The target is integration host factor subunit beta.

Target sequence: MTKADIVDIISKGTGLTKLETAAVIDGFLATVSYALQNGKRVEIRGFGTFCLRERKEKHVPNPRTGKMMIIPHRIVPDFKPSPQLKNTVMEGMKKSGKFVSRTEESQTDIFSELDRLE

Starting minibinder: DPFLPQAMRTFVALVKEGGNPRIALMLYQTIFMAGGRESAEKVLSQAREAAAGIDKPKSKEALRLSEEFLRENQ

Predicted starting complex, target first:
Amino acid sequence: MTKADIVDIISKGTGLTKLETAAVIDGFLATVSYALQNGKRVEIRGFGTFCLRERKEKHVPNPRTGKMMIIPHRIVPDFKPSPQLKNTVMEGMKKSGKFVSRTEESQTDIFSELDRLE
Amino acid sequence: DPFLPQAMRTFVALVKEGGNPRIALMLYQTIFMAGGRESAEKVLSQAREAAAGIDKPKSKEALRLSEEFLRENQ
């Protein structure tokens, strides 16, 4: 699903044109980016929080050569989903059948394996 | 920064097509906030040029509101 798809869905649900809808969405994205650029969090209660994550400098051996390398200190954007969003997504995946429990899948694989044994 | 240039392109298109002037103003104010006066002046010039020769009341209103905002935020 792309930004254009989201614009289509929202414009059909409102009286706005696709271009007007895109303008609101672009405004939202630019505002979130601007807030993060200025060290501010963007909290959307019940959905999640856009924030910054500090990554500390690390001195680690190169796993291929063994030579020491430096992973630089940096700040990256992050998104922390709310518990409500996490729960809604899991329930949706279960209801649609797109989530398969590892335990249930493993048990199914075992029975399939046993059926194939000679 | 791809978000500010995209907002600017959308503003120009919205003005040219005669979209809702208050939505255009909202996006213009966002461009001013994120890119400062320089970005706001640039995108306004681009929108004027794109709407040149277009006789749409909503295009004219969007430009008028944006110009007024720019004057008030010197």

Nothing here was measured: the structures and the effects on binding are all computed predictions.

## Leu27→Phe

The first variant enlarges Leu27, which sits in the binder's second helix against target Ala23. Versus the starting design, our first incumbent, Leu27→Phe is predicted to bind far worse. The complex can no longer be modelled with confidence, so there are no contacts to interpret, though a rigid ring may simply not fit here.

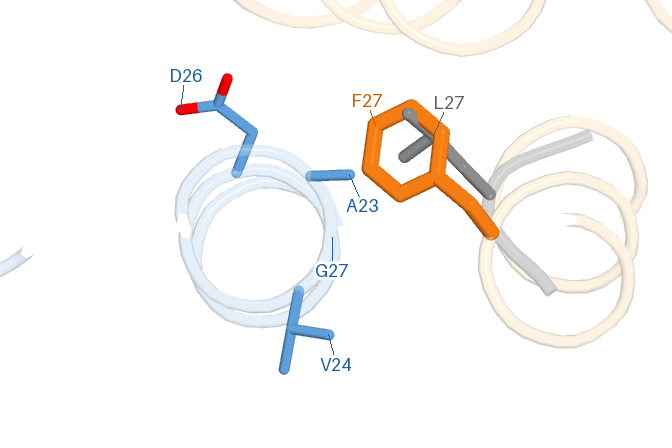
Binder Leu27→Phe, with the old side chain gray, the new one orange, and target Ala23, Val24, Asp26 and Gly27 blue. These views use one predicted model apiece and draw its polar contacts as dashes; a bond that most other predictions lack is treated as absent in the text.

## Ala7→His

Ala7, in the binder's first helix, just grazes target Asp26 and Ala30. Introduced here, Ala7→His is a large setback for predicted binding. The histidine meets target Asp26, but binder Phe3, Asn20 and Ala34 lose their packing. Such scattered losses suggest that the ring displaces the binder.

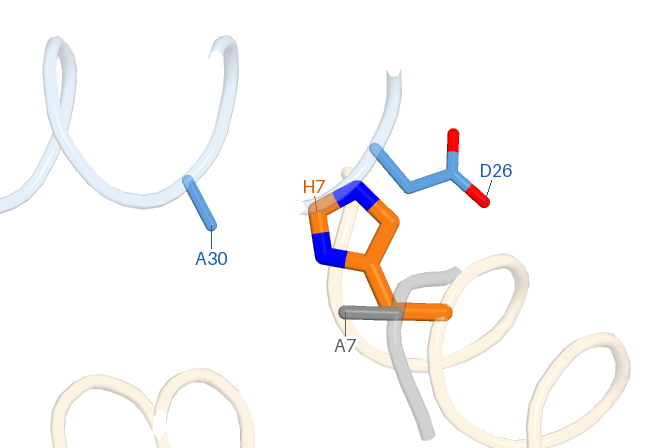
Binder Ala7→His beside target Asp26 and Ala30.

## Asp1→Ser

The binder's N-terminal Asp1 brushes target Ser33 and Gln37. If Asp1→Ser is engineered in, the target is expected to find an essentially unchanged partner. Serine keeps a light contact with target Ser33, and the charge seems to matter little. The incumbent stays.

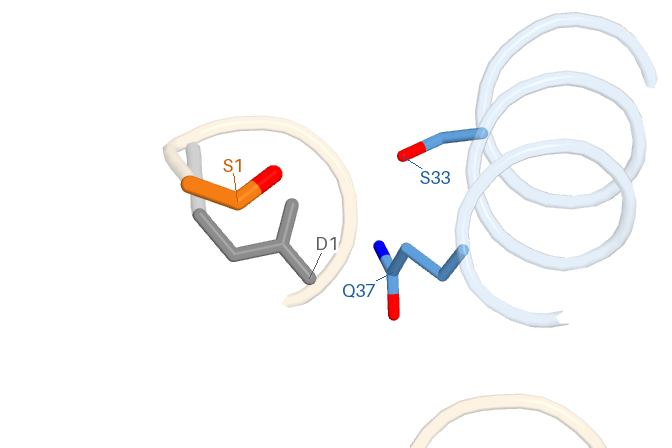
Binder Asp1→Ser near target Ser33 and Gln37.

## Thr10→Ala

From the binder's first helix, Thr10 rests on target Ala23 and hydrogen-bonds to target Asp26. Versus the incumbent, Thr10→Ala is predicted to bind worse. Alanine scarcely reaches either residue, and binder Ala13 comes off target Leu19. Losing both the hydroxyl and the close packing probably explains the cost.

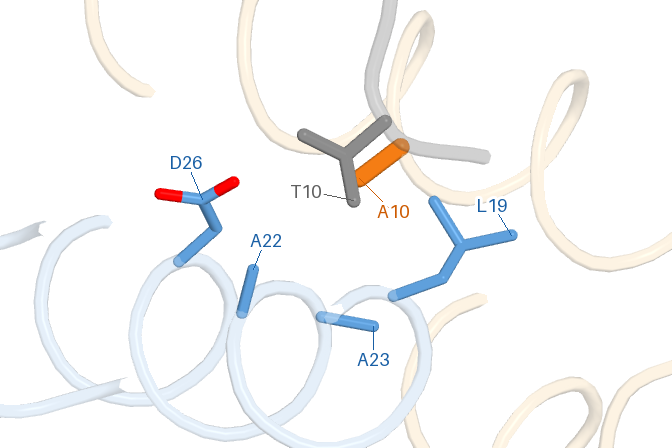
Binder Thr10→Ala with target Leu19, Ala22, Ala23 and Asp26.

## Thr30→Val

Thr30, in the binder's second helix, lies over target Gly27. In this binder, Thr30→Val is an improvement for predicted binding, and the variant becomes the incumbent. Valine keeps the same contact with nearly the same shape. Glycine leaves a shallow patch on the target helix, where a methyl is probably cheaper to bury than a hydroxyl.

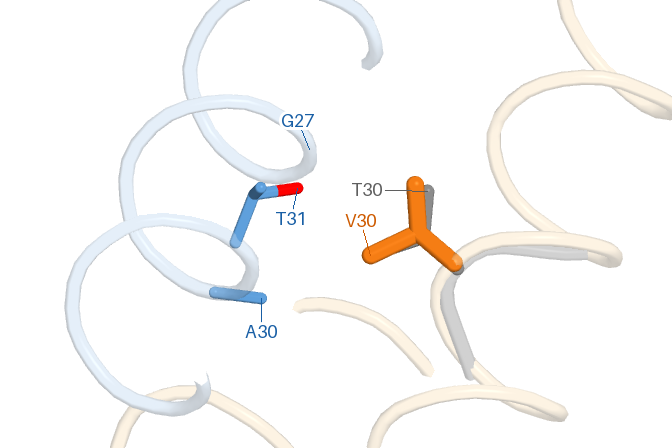
Binder Thr30→Val opposite target Gly27, Ala30 and Thr31.

## Leu14→Met

Leu14, in the binder's first helix, leans on target Leu19 and Glu20. With Leu14→Met built in, the target is predicted to hold its partner about as tightly. Methionine keeps both contacts and adds target Ala23, yet either hydrophobic chain apparently suffices. Leucine is retained.

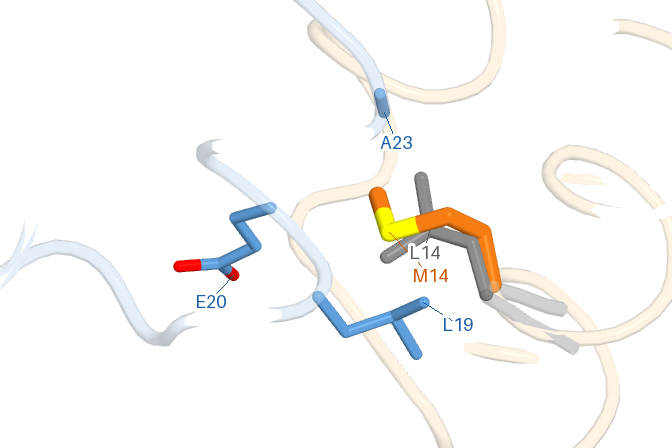
Binder Leu14→Met with target Leu19, Glu20 and Ala23.

## Ala7→His alongside Val30

With Val30 in the binder, its Ala7 still only skims target Asp26 and Ala30. Against this incumbent, Ala7→His is computed to bind far worse. Histidine again presses on target Asp26, and this time binder Thr10 loses its hydrogen bond to that residue. Crowding seems likely in both backgrounds.

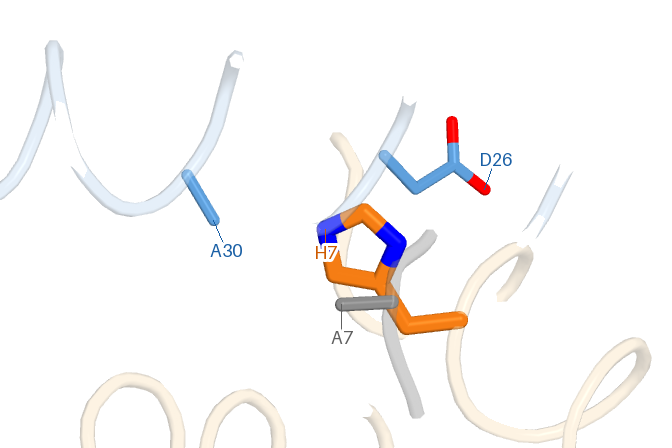
Ala7→His in the Val30 binder, beside target Asp26 and Ala30.

## Gly19→Tyr

Gly19, in the loop between the binder's first two helices, makes glancing contact with target Glu20. Placed here, Gly19→Tyr is a major setback for modelled binding. Tyrosine reaches target Thr17, Leu19 and Glu20, while binder Asn20 stops packing against that glutamate. The turn may need glycine's backbone freedom more than it needs extra contacts.

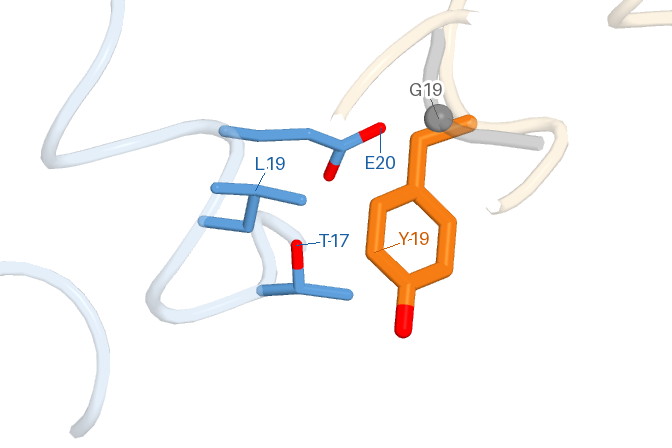
Binder Gly19→Tyr with target Thr17, Leu19 and Glu20.

## Ala7→Pro

This substitution returns to binder Ala7 and its faint contacts with target Asp26 and Ala30. If Ala7→Pro is engineered in, the target is expected to find a looser partner. Proline touches the same residues just as lightly and costs less than histidine did. Lacking an amide hydrogen, it may disturb the first helix.

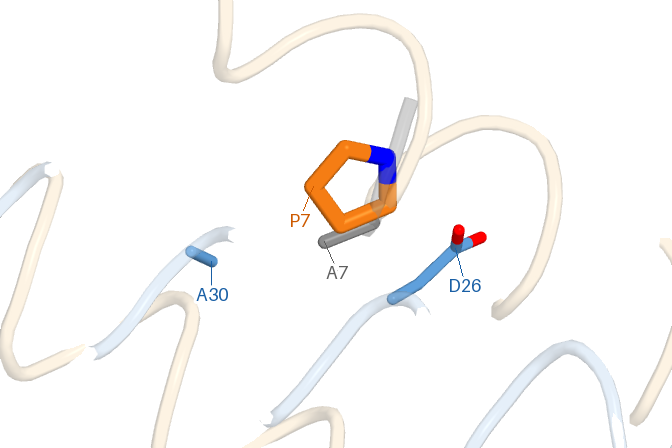
Binder Ala7→Pro near target Asp26 and Ala30.

## Ala34→Ile

Ala34, late in the binder's second helix, sits against target Tyr34. Versus the incumbent, Ala34→Ile is predicted to bind worse. Isoleucine keeps that contact and adds target Ala30, but binder Val30 leaves target Gly27. A stiff, β-branched side chain may prop the helices apart.

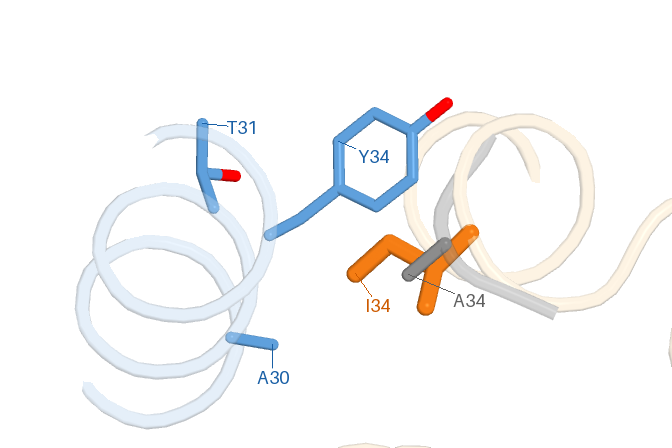
Binder Ala34→Ile with target Ala30, Thr31 and Tyr34.

## Leu27→Tyr

Binder Leu27 still nestles against target Ala23. Introduced into the incumbent, Leu27→Tyr is a severe setback for predicted binding. As with phenylalanine, no reliable arrangement of the complex emerges, which strengthens the suspicion that an aromatic ring has no room here.

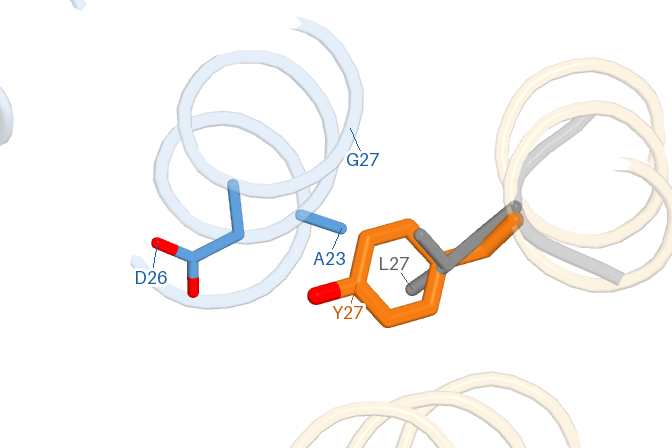
Binder Leu27→Tyr with target Ala23, Asp26 and Gly27.

## Ala34→Lys

Next, a long, charged side chain replaces binder Ala34 beside target Tyr34. Given Ala34→Lys, the target is expected to find much the same partner, and alanine stays. Lysine lies along target Ala30 and Tyr34 and hydrogen-bonds to target Ser33 and Gln37. Binder Val30 again loses target Gly27, so these bonds may only repay the cost of bulk, which isoleucine cannot do.

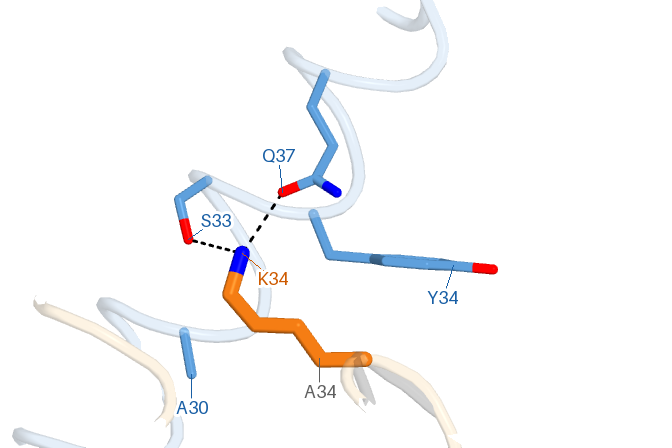
Binder Ala34→Lys among target Ala30, Ser33, Tyr34 and Gln37.

## Arg37→Lys

Arg37, in the binder's third helix, has no lasting contact with the target. Versus the incumbent, Arg37→Lys is predicted to bind about equally well and is not kept. Lysine also stays clear of the target and preserves the charge, so presumably little changes.

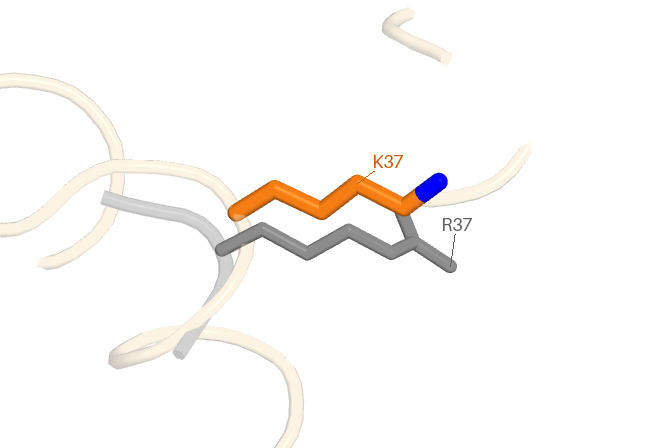
Binder Arg37→Lys, with no target residue near enough to draw.

## Pro5→Gln

Pro5 lies early in the binder's first helix and does not consistently touch the target. Introduced here, Pro5→Gln improves predicted binding and joins Val30 in the incumbent. Glutamine makes no persistent contact either, so the interface does not explain the gain. A more regular helix is one possibility.

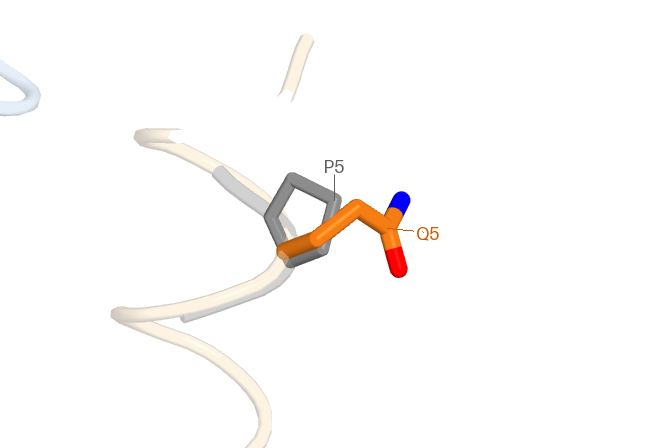
Binder Pro5→Gln, with the target too distant to appear.

## Ile23→Val

Ile23, in the binder's second helix, rests against target Glu20. If Ile23→Val is engineered in, the target is predicted to find a looser partner. Valine keeps that contact, so the cause is not evident, although losing a carbon may leave the fit less snug.

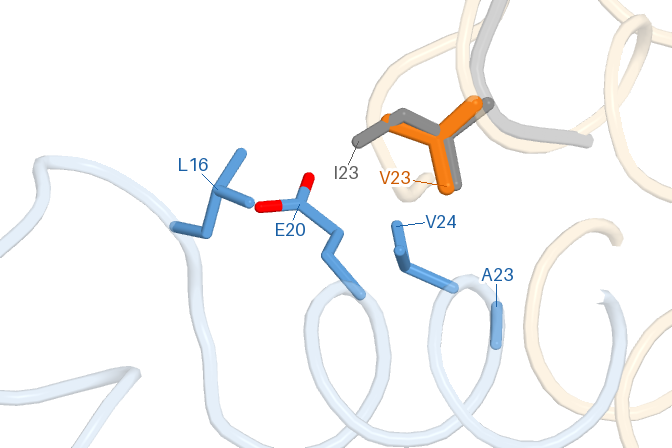
Binder Ile23→Val with target Leu16, Glu20, Ala23 and Val24.

## Val30→Tyr

Binder Val30 covers target Gly27. Versus the incumbent, Val30→Tyr is computed to bind far worse. The ring lies on target Ala30 and Tyr34 instead, and binder Met33 loses target Thr31. Tyrosine appears too large for the space that threonine and valine fit.

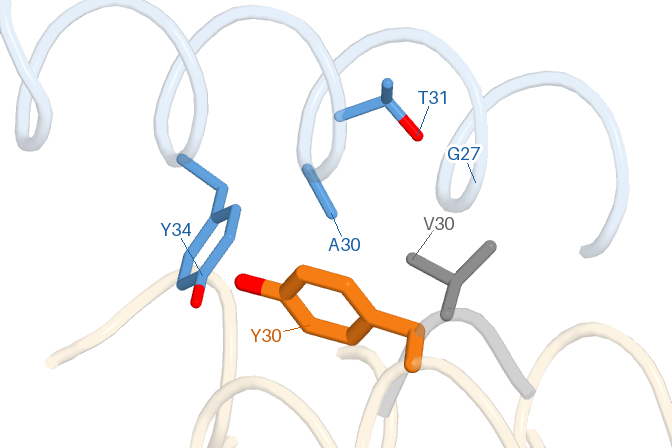
Binder Val30→Tyr with target Gly27, Ala30, Thr31 and Tyr34.

## Val30→Asp

This variant puts a carboxylate where binder Val30 meets target Gly27. In this binder, Val30→Asp is a large setback for predicted binding. Aspartate still reaches the glycine, so the likely cost is burying a charge. That fits the computed order among similarly sized residues here: nonpolar valine, then polar threonine, then charged aspartate.

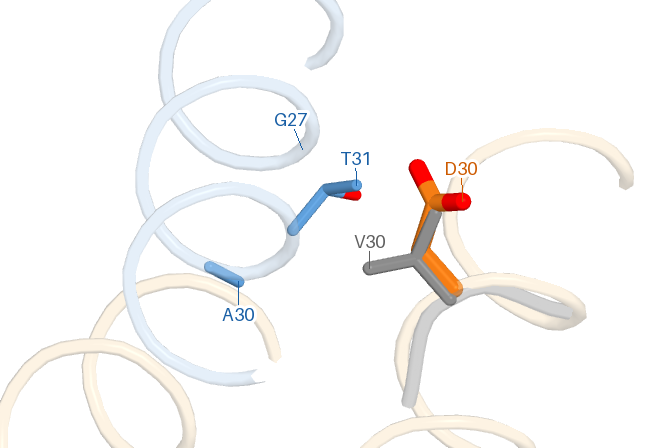
Binder Val30→Asp opposite target Gly27, Ala30 and Thr31.

## The final design

The best design carries Pro5→Gln and Thr30→Val. Its interface is modelled confidently, and it is predicted to bind far better than the starting design.

Final sequence: DPFLQQAMRTFVALVKEGGNPRIALMLYQVIFMAGGRESAEKVLSQAREAAAGIDKPKSKEALRLSEEFLRENQ

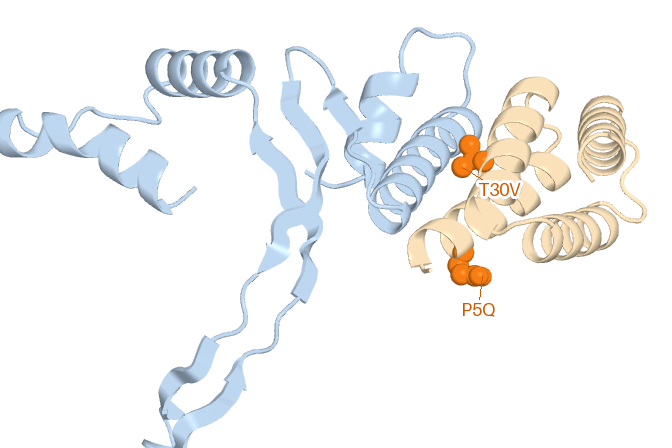
The final complex, with the target pale blue, the binder pale orange, and binder Gln5 and Val30 as orange spheres.

## What this target wants

The predictions favor two binder helices fitted closely against a target helix rich in small residues. On the binder's first helix, Ala13, Leu14 and Glu17 gather around target Leu19, Phe3 meets target Ser33, and Thr10 hydrogen-bonds to target Asp26. The backbone of binder Asn20 bonds to target Glu20. On the second helix, binder Ile23, Met26, Leu27 and Val30 cover target Glu20, Val24, Ala23 and Gly27 respectively, while binder Met33 and Ala34 meet target Tyr34.

Among the binder residues tried, the models prefer compact, nonpolar valine at 30, aliphatic leucine at 27, isoleucine at 23, hydrogen-bonding threonine at 10, and small residues at 7 and 19. Position 14 accepts leucine or methionine, and 34 alanine or lysine. Away from the interface, glutamine is favored over proline at 5.

The predictions argue against aromatic rings at binder positions 7, 19, 27 and 30, aspartate at 30, proline at 7, isoleucine at 34, and trimming 10 or 23. Extra contacts alone do not bring better predicted binding; on this surface, matching size and polarity seems to matter more.